The target is the multiple antibiotic resistance protein MarA from Enterobacterales.

Target sequence: MTTFTKDVINDIISWIEVNIDTPLSVQCVAEYSGYSKWHLQRIFKKETGLTLGKYIRNRKLTLIAQNLKNSNEPILSLACRYGFESQQSFTRSFTHYFSVSPHRYRTSDFRAEYKYIHQPSSPGRNRPVTKI

Starting binder, a nanobody (numbered sequentially along the chain): EVQLVESGGGLVQAGGSLRLSCVASGISLSNKALAWYRQPPGNERDWVATIARGRTLYADSVKGRFTVSRDNAKNTLYLQMNSLEPEDTATYYCWDSRRNIWGQGTLVTVSS

Predicted starting complex, target first:
């Protein structure tokens, strides 16, 4: 049943990716999966190494990083799209995750967003190239 | 297949109004954050407005004149444009940032 648990987590990740640009919460994912929040968090962390909430936040930050490069949309608007309460809160989370401010990231040639994507497709090999 | 189709553009006199529509197929717009952009002739695309759950944001140049709204039953995003000015002449797009997909847009021409 280890293969079954991996298949369930991969399905949940796919569903998260389709819905990442909505007000996505742990409760929404629990309802989709049919698991309790507690059981979902436990199996998700076991398979991915991250809590579900942290995974979702990191995915939102990564998509915003791509959008910073691909559009001239104001940073406040991008933060709002993905459910951040304020530009200040977003800037703290983004800077903590990428080690660079959103504005500086947009104006640079640096493209770190692909290095922070974790995939649970290979147990024991799901390590990032660079530290978070 | 995901498509966004803009419509409702046309020629209008300064001070007039238009309502643009963006109809989605292949995805549900319910609860998604979407944006309107415009591209004036010979210029780059500029952000106009964003609708997210419970929040709307507008570029300074359109505040008070443009209103973005959504009809989930029709899977449609709207841009109501009032008090139009010649500077509003542009091709208007809705944009799906997750898929980086743009439609062909709808042309708005505001004559003086």
């Amino acid at each position: 049943m280890t293969t079954f648990t991996k298949d369930v987590i991969n399905d949940i990740i796919s569903w998260i990716e389709v819905n990442i640009d909505t007000p996505l919460s742990v409760q929404c994912v629990a309802e989709y999966s049919g698991y309790s929040k507690w059981h979902l968090q436990r199996i998700f962390k076991k398979e991915t190494g991250l809590t579900l909430g942290k995974y979702i936040r990191n995915r939102k930050l990564t998509l915003i990083a791509q959008n910073l490069k691909n559009s001239n949309e104001p940073i406040l608007s991008l933060a709002c799209r993905y459910g951040f309460e304020s530009q200040q809160s977003f800037t703290r989370s983004f800077t903590h995750y990428f080690s660079v401010s959103p504005h500086r990231y947009r104006t640079s040639d640096f493209r770190a967003e692909y290095k922070y994507i974790h995939q649970p497709s290979s147990p024991g090999r799901n390590r990032p190239v660079t530290k978070i | 297949e995901v498509q966004l189709v803009e419509s409702g553009g046309g020629l209008v006199q300064a001070g007039g109004s238009l309502r643009l529509s963006c109809v989605a197929s292949g995805i549900s717009l319910s609860n998604k954050a979407l944006a309107w952009y415009r591209q004036p002739p010979g210029n780059e695309r500029d952000w106009v407005a964003t609708i997210a759950r419970g929040r709307t944001l507008y570029a300074d140049s359109v505040k008070g004149r443009f209103t973005v709204s959504r009809d989930n039953a029709k899977n449609t995003l709207y841009l109501q444009m009032n008090s139009l000015e010649p500077e509003d002449t542009a091709t208007y797009y809705c944009w799906d940032s997750r898929r980086n997909i743009w439609g062909q847009g709808t042309l708005v021409t505001v004559s003086s």

All structures and outcomes here come from computational prediction, and no binding has been measured.

## Round 1

In the binder, R53 of CDR2 rests on target P23, while R99 of CDR3 has no lasting contact. What does R53->Y + R99->L do?

The pair is predicted to boost binding and becomes the parent. Y53 hydrogen-bonds to the backbone of target T22 and lies against T22, P23, R81, Y82 and G83, while L99 stays out of contact. The ring's broad fit is a plausible cause, though neither mutation is tested alone.

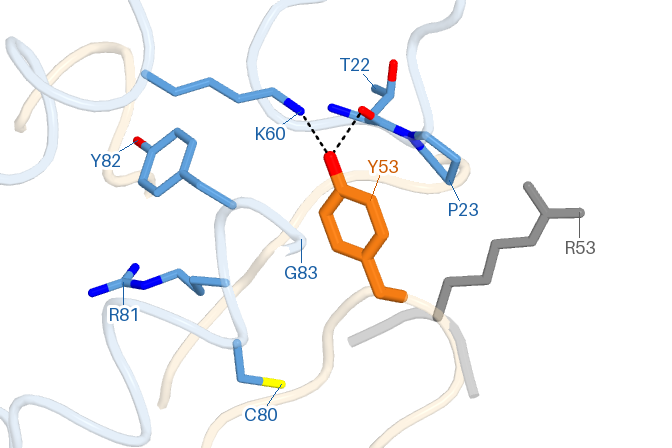
R53->Y beside target T22, P23, R81 and Y82, with the old side chain gray, the new one orange and target residues blue. Each close-up shows one of several predicted models, with close polar atoms joined by dashes; the discussion ignores those that don't recur across predictions.

## Round 2

Binder N31 in CDR1 touches target P23, and Y53 covers the patch just described. How does N31->F + Y53->R fare?

It is predicted to diminish binding, so the parent stays. F31 only grazes target T22 and P23, R53 keeps just P23, and binder A33 loses its backbone hydrogen bond to target D21. The new ring probably gives too little to offset these losses.

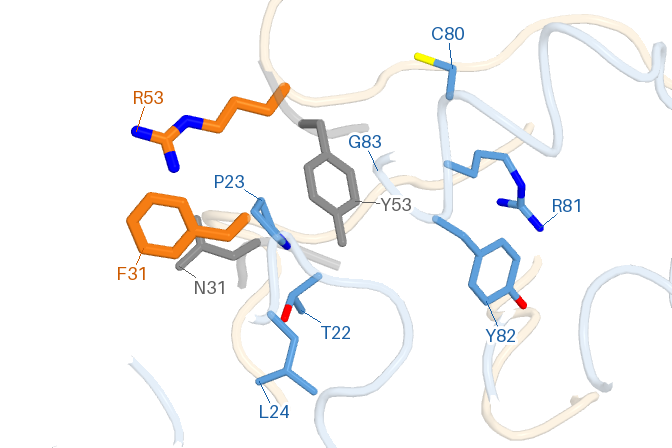
N31->F and Y53->R near target T22, P23 and R81.

## Round 3

Binder A33 pairs backbones with target D21 and sits against R81; L99 has no steady partner. What follows from A33->S + L99->Y?

Predicted binding is essentially unchanged, and the parent is kept. S33 adds hydrogen bonds to the backbones of target D21 and R81, and Y99 brushes V18. Losses elsewhere, including binder R98's bond to the target V18 backbone, may cancel the gain.

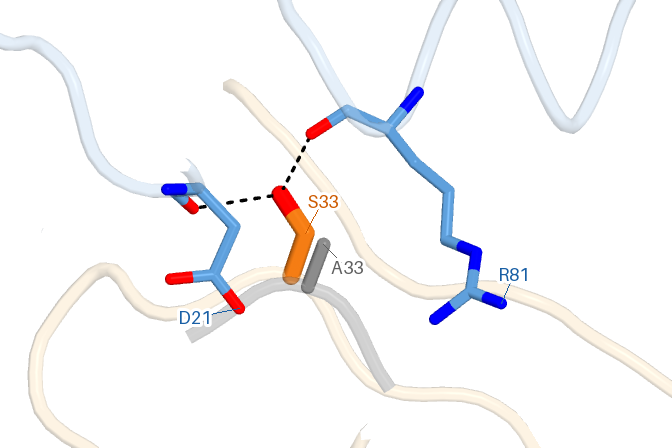
A33->S with target D21 and R81.

## Round 4

Binder A33 and W95 both touch target R81, and W95, in CDR3, also meets N67 and S71. What is the effect of A33->H + W95->H?

The mutations are predicted to diminish binding sharply and are dropped. The model finds no reliable placement for the binder. Histidine may be too bulky where position 33 approaches the target backbone, but the change at 95 could also contribute.

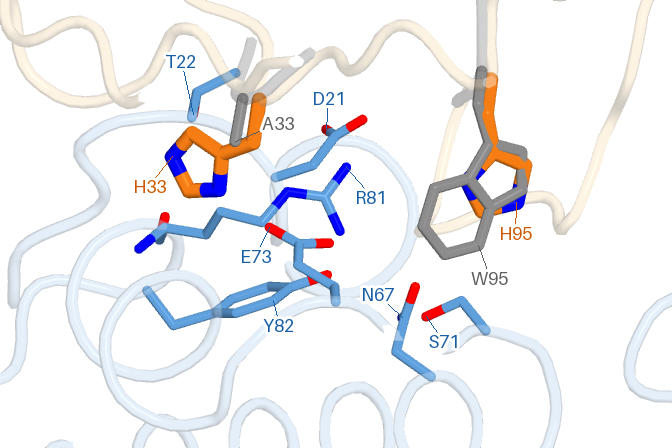
A33->H and W95->H near target D21, N67, S71 and R81.

## Round 5

In the binder's CDR2, Y53 lies across the target's P23 patch and L57 leans on S77 and C80. Where does Y53->R + L57->F lead?

The prediction hardly moves, leaving the parent in place. R53 now hydrogen-bonds to the backbones of target T22, C80 and R81, although it nears the positive K60. F57 extends its reach to target L76. These contacts may make up for the missing tyrosine, so arginine at 53 need not always be costly.

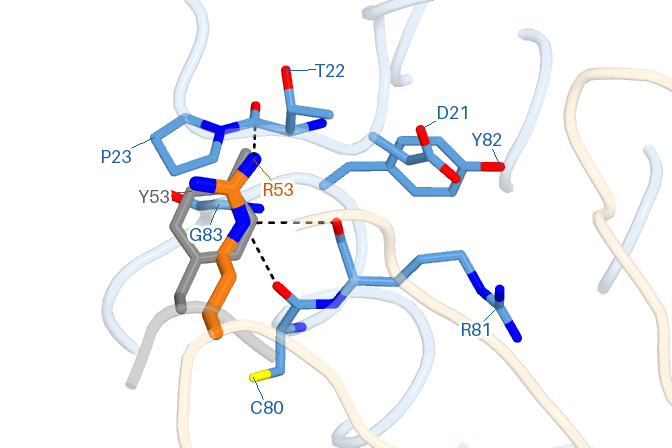
Y53->R among target T22, P23, C80 and R81.

## Round 6

Binder W95 lies against target N67, S71 and R81, while S97 hydrogen-bonds to R81 and Y82. What happens with W95->E + S97->G?

Together they are predicted to boost binding, and both are carried forward. E95 forms a salt bridge with target R81, G97 barely reaches the surface, and binder R98 gains a salt bridge with target D21. Charge pairing may explain the gain, perhaps with glycine letting CDR3 adjust.

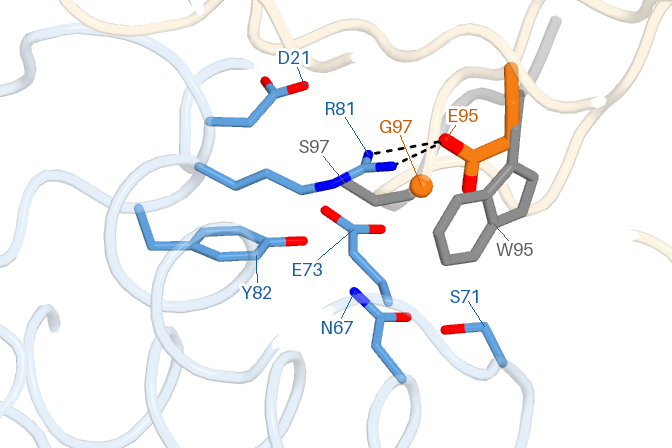
W95->E and S97->G near target N67, R81 and Y82.

## Round 7

Binder K32 in CDR1 forms a salt bridge with target D21, and Y53 still spans T22, P23 and R81 to G83. How does K32->R + Y53->S compare?

This variant is predicted to diminish binding greatly and is set aside. R32 keeps the bridge and bonds to the target V18 backbone, but binder R98 loses its own bridge to D21. S53 makes only a hydrogen bond to the target C80 backbone. Competition for D21, lost ring packing, or both may be responsible.

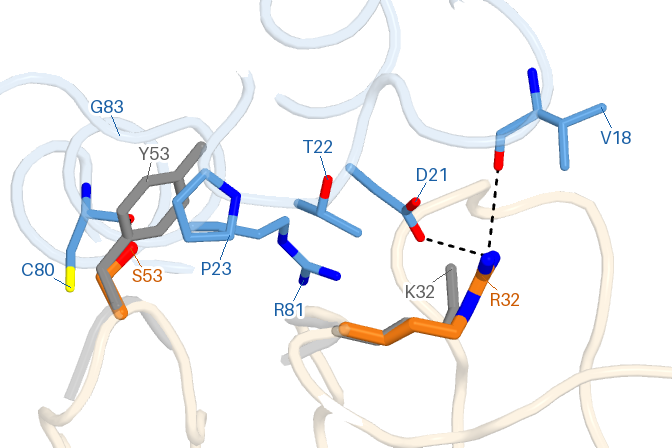
K32->R and Y53->S around target V18, D21, P23 and C80.

## Round 8

Binder R55 in CDR2 touches target C80, and A33 meets D21 and R81. What comes of A33->S + R55->W?

The combination is predicted to diminish binding steeply, and the parent remains. W55 still touches only C80, S33 lacks the backbone pairing with D21, and binder Y53 pulls away from target R81, Y82 and G83. Since A33->S appeared without harm in round 3, suspicion falls on the tryptophan, whose bulk may displace CDR2.

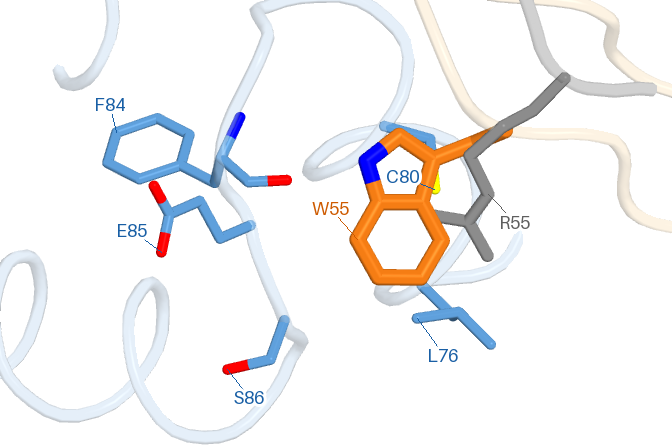
R55->W beside target L76, C80 and F84.

## Round 9

Binder Y53 bonds to the target T22 backbone and packs around P23, while D96 in CDR3 sits near the like-charged D21. What does Y53->W + D96->E bring?

It is predicted to diminish binding and is not kept. W53 retains much of the packing but bonds to the backbone of target R81 in place of T22, and binder A33 loses its pairing with D21. The larger ring may shift the loops, while E96 leaves the charge conflict unresolved.

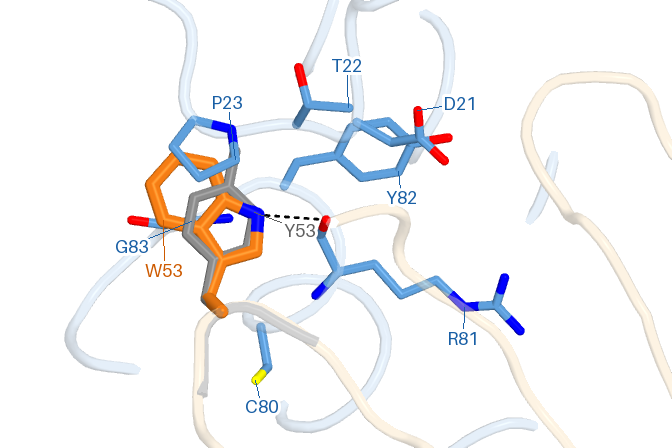
Y53->W among target T22, P23, R81 and Y82.

## Round 10

Binder N31 touches target P23, and G97 skims N67, R81 and Y82. What is the result of N31->M + G97->Y?

The pair is predicted to diminish binding severely, so the parent stands. M31 still meets P23 and Y97 settles against target N67 and Y82, while binder Y37 loses its packing on target S71. The contacts do not explain so large a drop; CDR3 may need a small residue at 97.

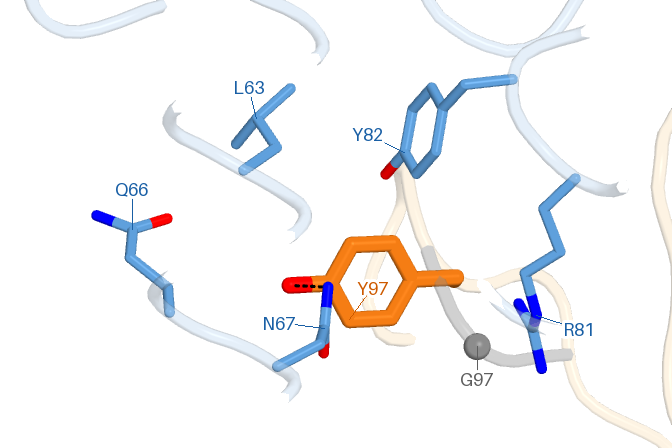
G97->Y near target N67, R81 and Y82.

## Round 11

Binder Y53 covers target T22, P23 and R81 to G83, with R55 alongside on C80. How does Y53->W + R55->Y turn out?

These mutations are predicted to diminish binding substantially and are discarded. Y55 keeps C80 and bonds to the target R81 backbone, but W53 touches only T22 and P23. Binder A33 again loses its pairing with target D21. With round 8, this suggests that a ring at 55 crowds CDR2.

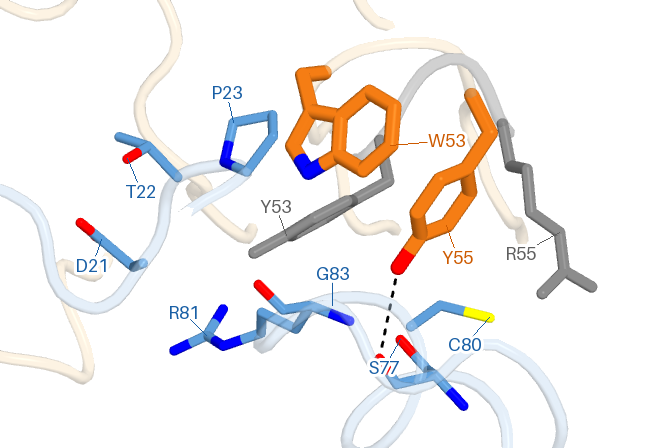
Y53->W and R55->Y near target P23, C80 and R81.

## Round 12

Binder T50 in CDR2 hydrogen-bonds to target E73 and S77, and Y53 occupies the P23 patch. What should be expected from T50->K + Y53->L?

The change is predicted to diminish binding drastically, and the parent is retained. No trustworthy complex emerges. Although lysine complements the charge of target E73, it may be too long for threonine's site; losing the ring at 53 could add to the damage.

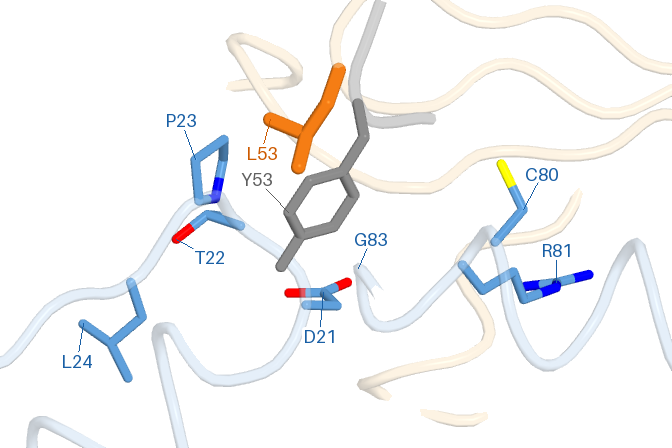
Y53->L near target T22, P23 and R81, with the variant overlaid on the parent's pose.

## Round 13

Neither binder L34 in CDR1 nor G54 in CDR2 makes steady contact with the target. What does L34->M + G54->S do?

It is predicted to boost binding and gives the new parent. Both positions remain out of contact. Binder K32 gains packing on target D21, R98 loses its bond to the V18 backbone, and Y53 now rests only on P23. These shifts do not account for the gain, which may come from altered loop shape.

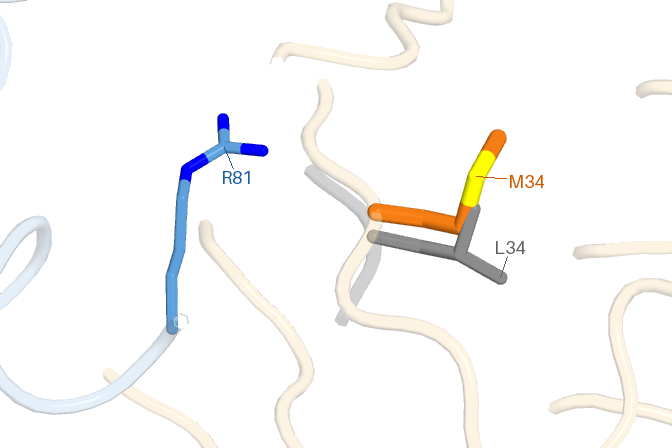
L34->M shown with target R81.

## Round 14

Binder T50 bonds to target E73 and S77, while D96 remains close to the negative D21. How does T50->V + D96->L fare?

The pair is predicted to diminish binding heavily and is dropped. The binder's position becomes uncertain. Valine matches threonine's shape but lacks its hydroxyl, so lost hydrogen bonds are a likely cause. L96 removes a charge conflict, but could also disturb CDR3.

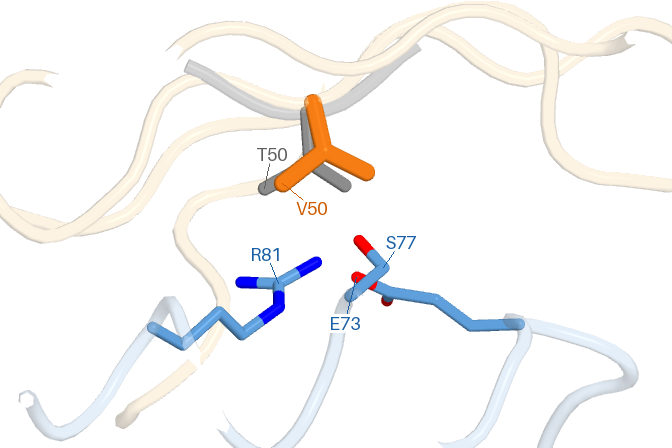
T50->V near target E73, S77 and R81, superimposed on the parent's pose.

## Round 15

Binder K32 packs and pairs charges with target D21, and G97 lightly touches N67, R81 and Y82. What follows from K32->P + G97->S?

This is predicted to diminish binding by a wide margin, leaving the parent as it is. The model cannot dock the variant convincingly. Serine occupied 97 in earlier parents, so proline is the likelier cause: it removes the positive charge and constrains the backbone next to binder A33.

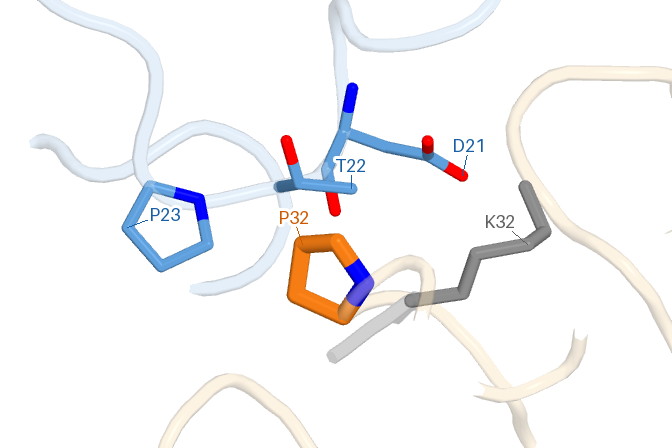
K32->P near target D21, T22 and P23, laid over the parent's pose.

## Round 16

Binder R98 forms a salt bridge with target D21, bonds to the E17 backbone and lies along V18 and I20. T50 bonds to target E73 and S77. What happens with T50->Q + R98->M?

They are predicted to diminish binding strongly, and neither is kept. No dependable binding arrangement is found. Methionine cannot replace arginine's polar contacts, and glutamine may overreach threonine's partners, so either could be responsible.

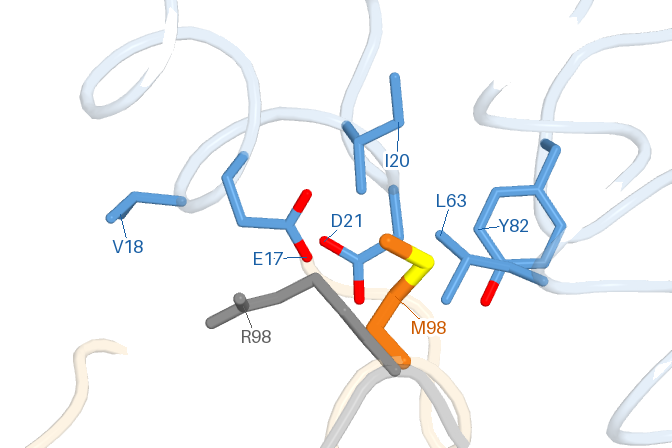
R98->M near target E17, V18 and D21, shown in the parent's pose.

## Round 17

Binder Y53 touches only target P23, while E95 bridges to R81 but sits near the negative E73. What is the effect of Y53->S + E95->W?

Predicted binding stays about level, and the parent is unchanged. S53 still touches P23, W95 regains target N67, S71 and R81, and binder A33, Y37 and R45 gain hydrogen bonds involving backbone atoms. In this parent the ring at 53 appears dispensable, and packing at 95 may substitute for the salt bridge.

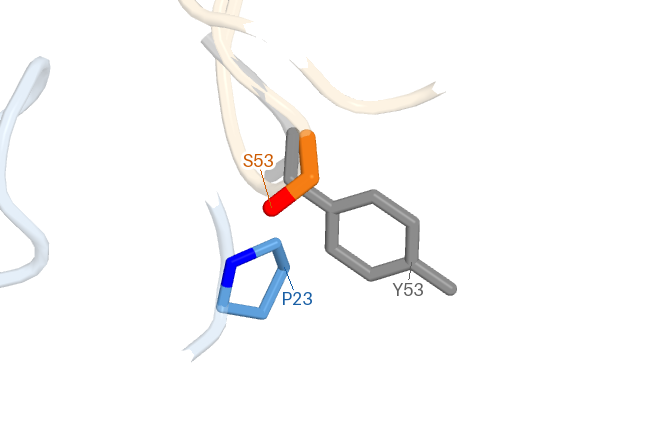
Y53->S beside target P23.

## Round 18

Binder N31 grazes target D21, T22 and P23, and K32 holds its salt bridge with D21. How does N31->F + K32->F compare?

The mutations are predicted to diminish binding markedly and are set aside. The model gives no credible placement. As in round 15, losing the positive charge opposite target D21 is a plausible cause, though two adjacent rings could also distort CDR1.

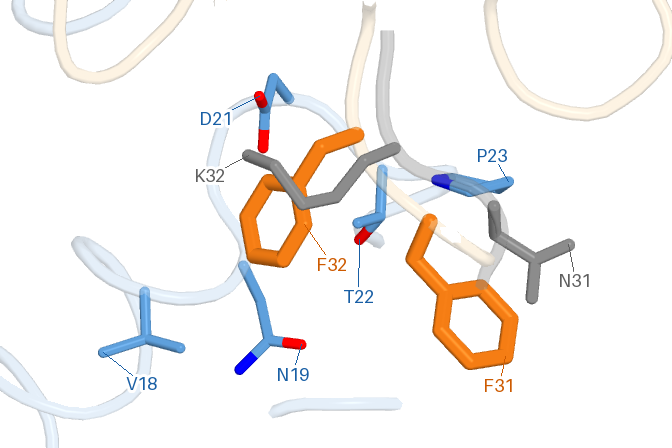
N31->F and K32->F near target D21, T22 and P23, overlaid on the parent's pose.

## What the predictions favor

The best design comes from round 13 and carries L34->M + R53->Y + G54->S + W95->E + S97->G + R99->L. It is predicted to boost binding greatly over the start, with moderate confidence in the modelled interface.

Final sequence: EVQLVESGGGLVQAGGSLRLSCVASGISLSNKAMAWYRQPPGNERDWVATIAYSRTLYADSVKGRFTVSRDNAKNTLYLQMNSLEPEDTATYYCEDGRLNIWGQGTLVTVSS

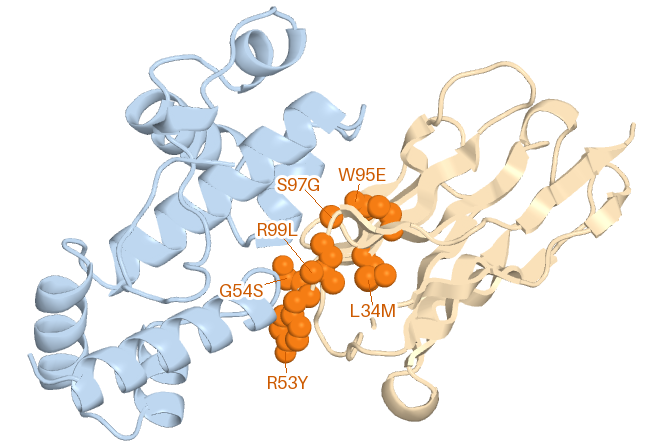
The final complex, with the target pale blue, the binder pale orange and side chains that differ from the start as orange spheres.

Because mutations always come in pairs, preferences at single positions are inferences. Around target D21, the predictions favor positive side chains at binder 32 and 98, specifically lysine and arginine, and a small residue at 33 whose backbone can pair with the target's. Target E73 and S77 appear to want the short, hydroxyl-bearing binder T50, supported by framework Y37, D46 and W47 along target S71 to S77.

Opposite target R81, binder 95 can offer either glutamate for a salt bridge or tryptophan for packing, with a small residue such as glycine at 97. Binder R55 and a hydrophobic residue at 57 cover target C80. Tyrosine at binder 53 suits target P23, although arginine and serine are tolerated in some settings.

The predictions argue against uncharged replacements at binder 32 or 98, lysine, valine or glutamine at 50, rings at 33, 55 or 97, and tryptophan at 53.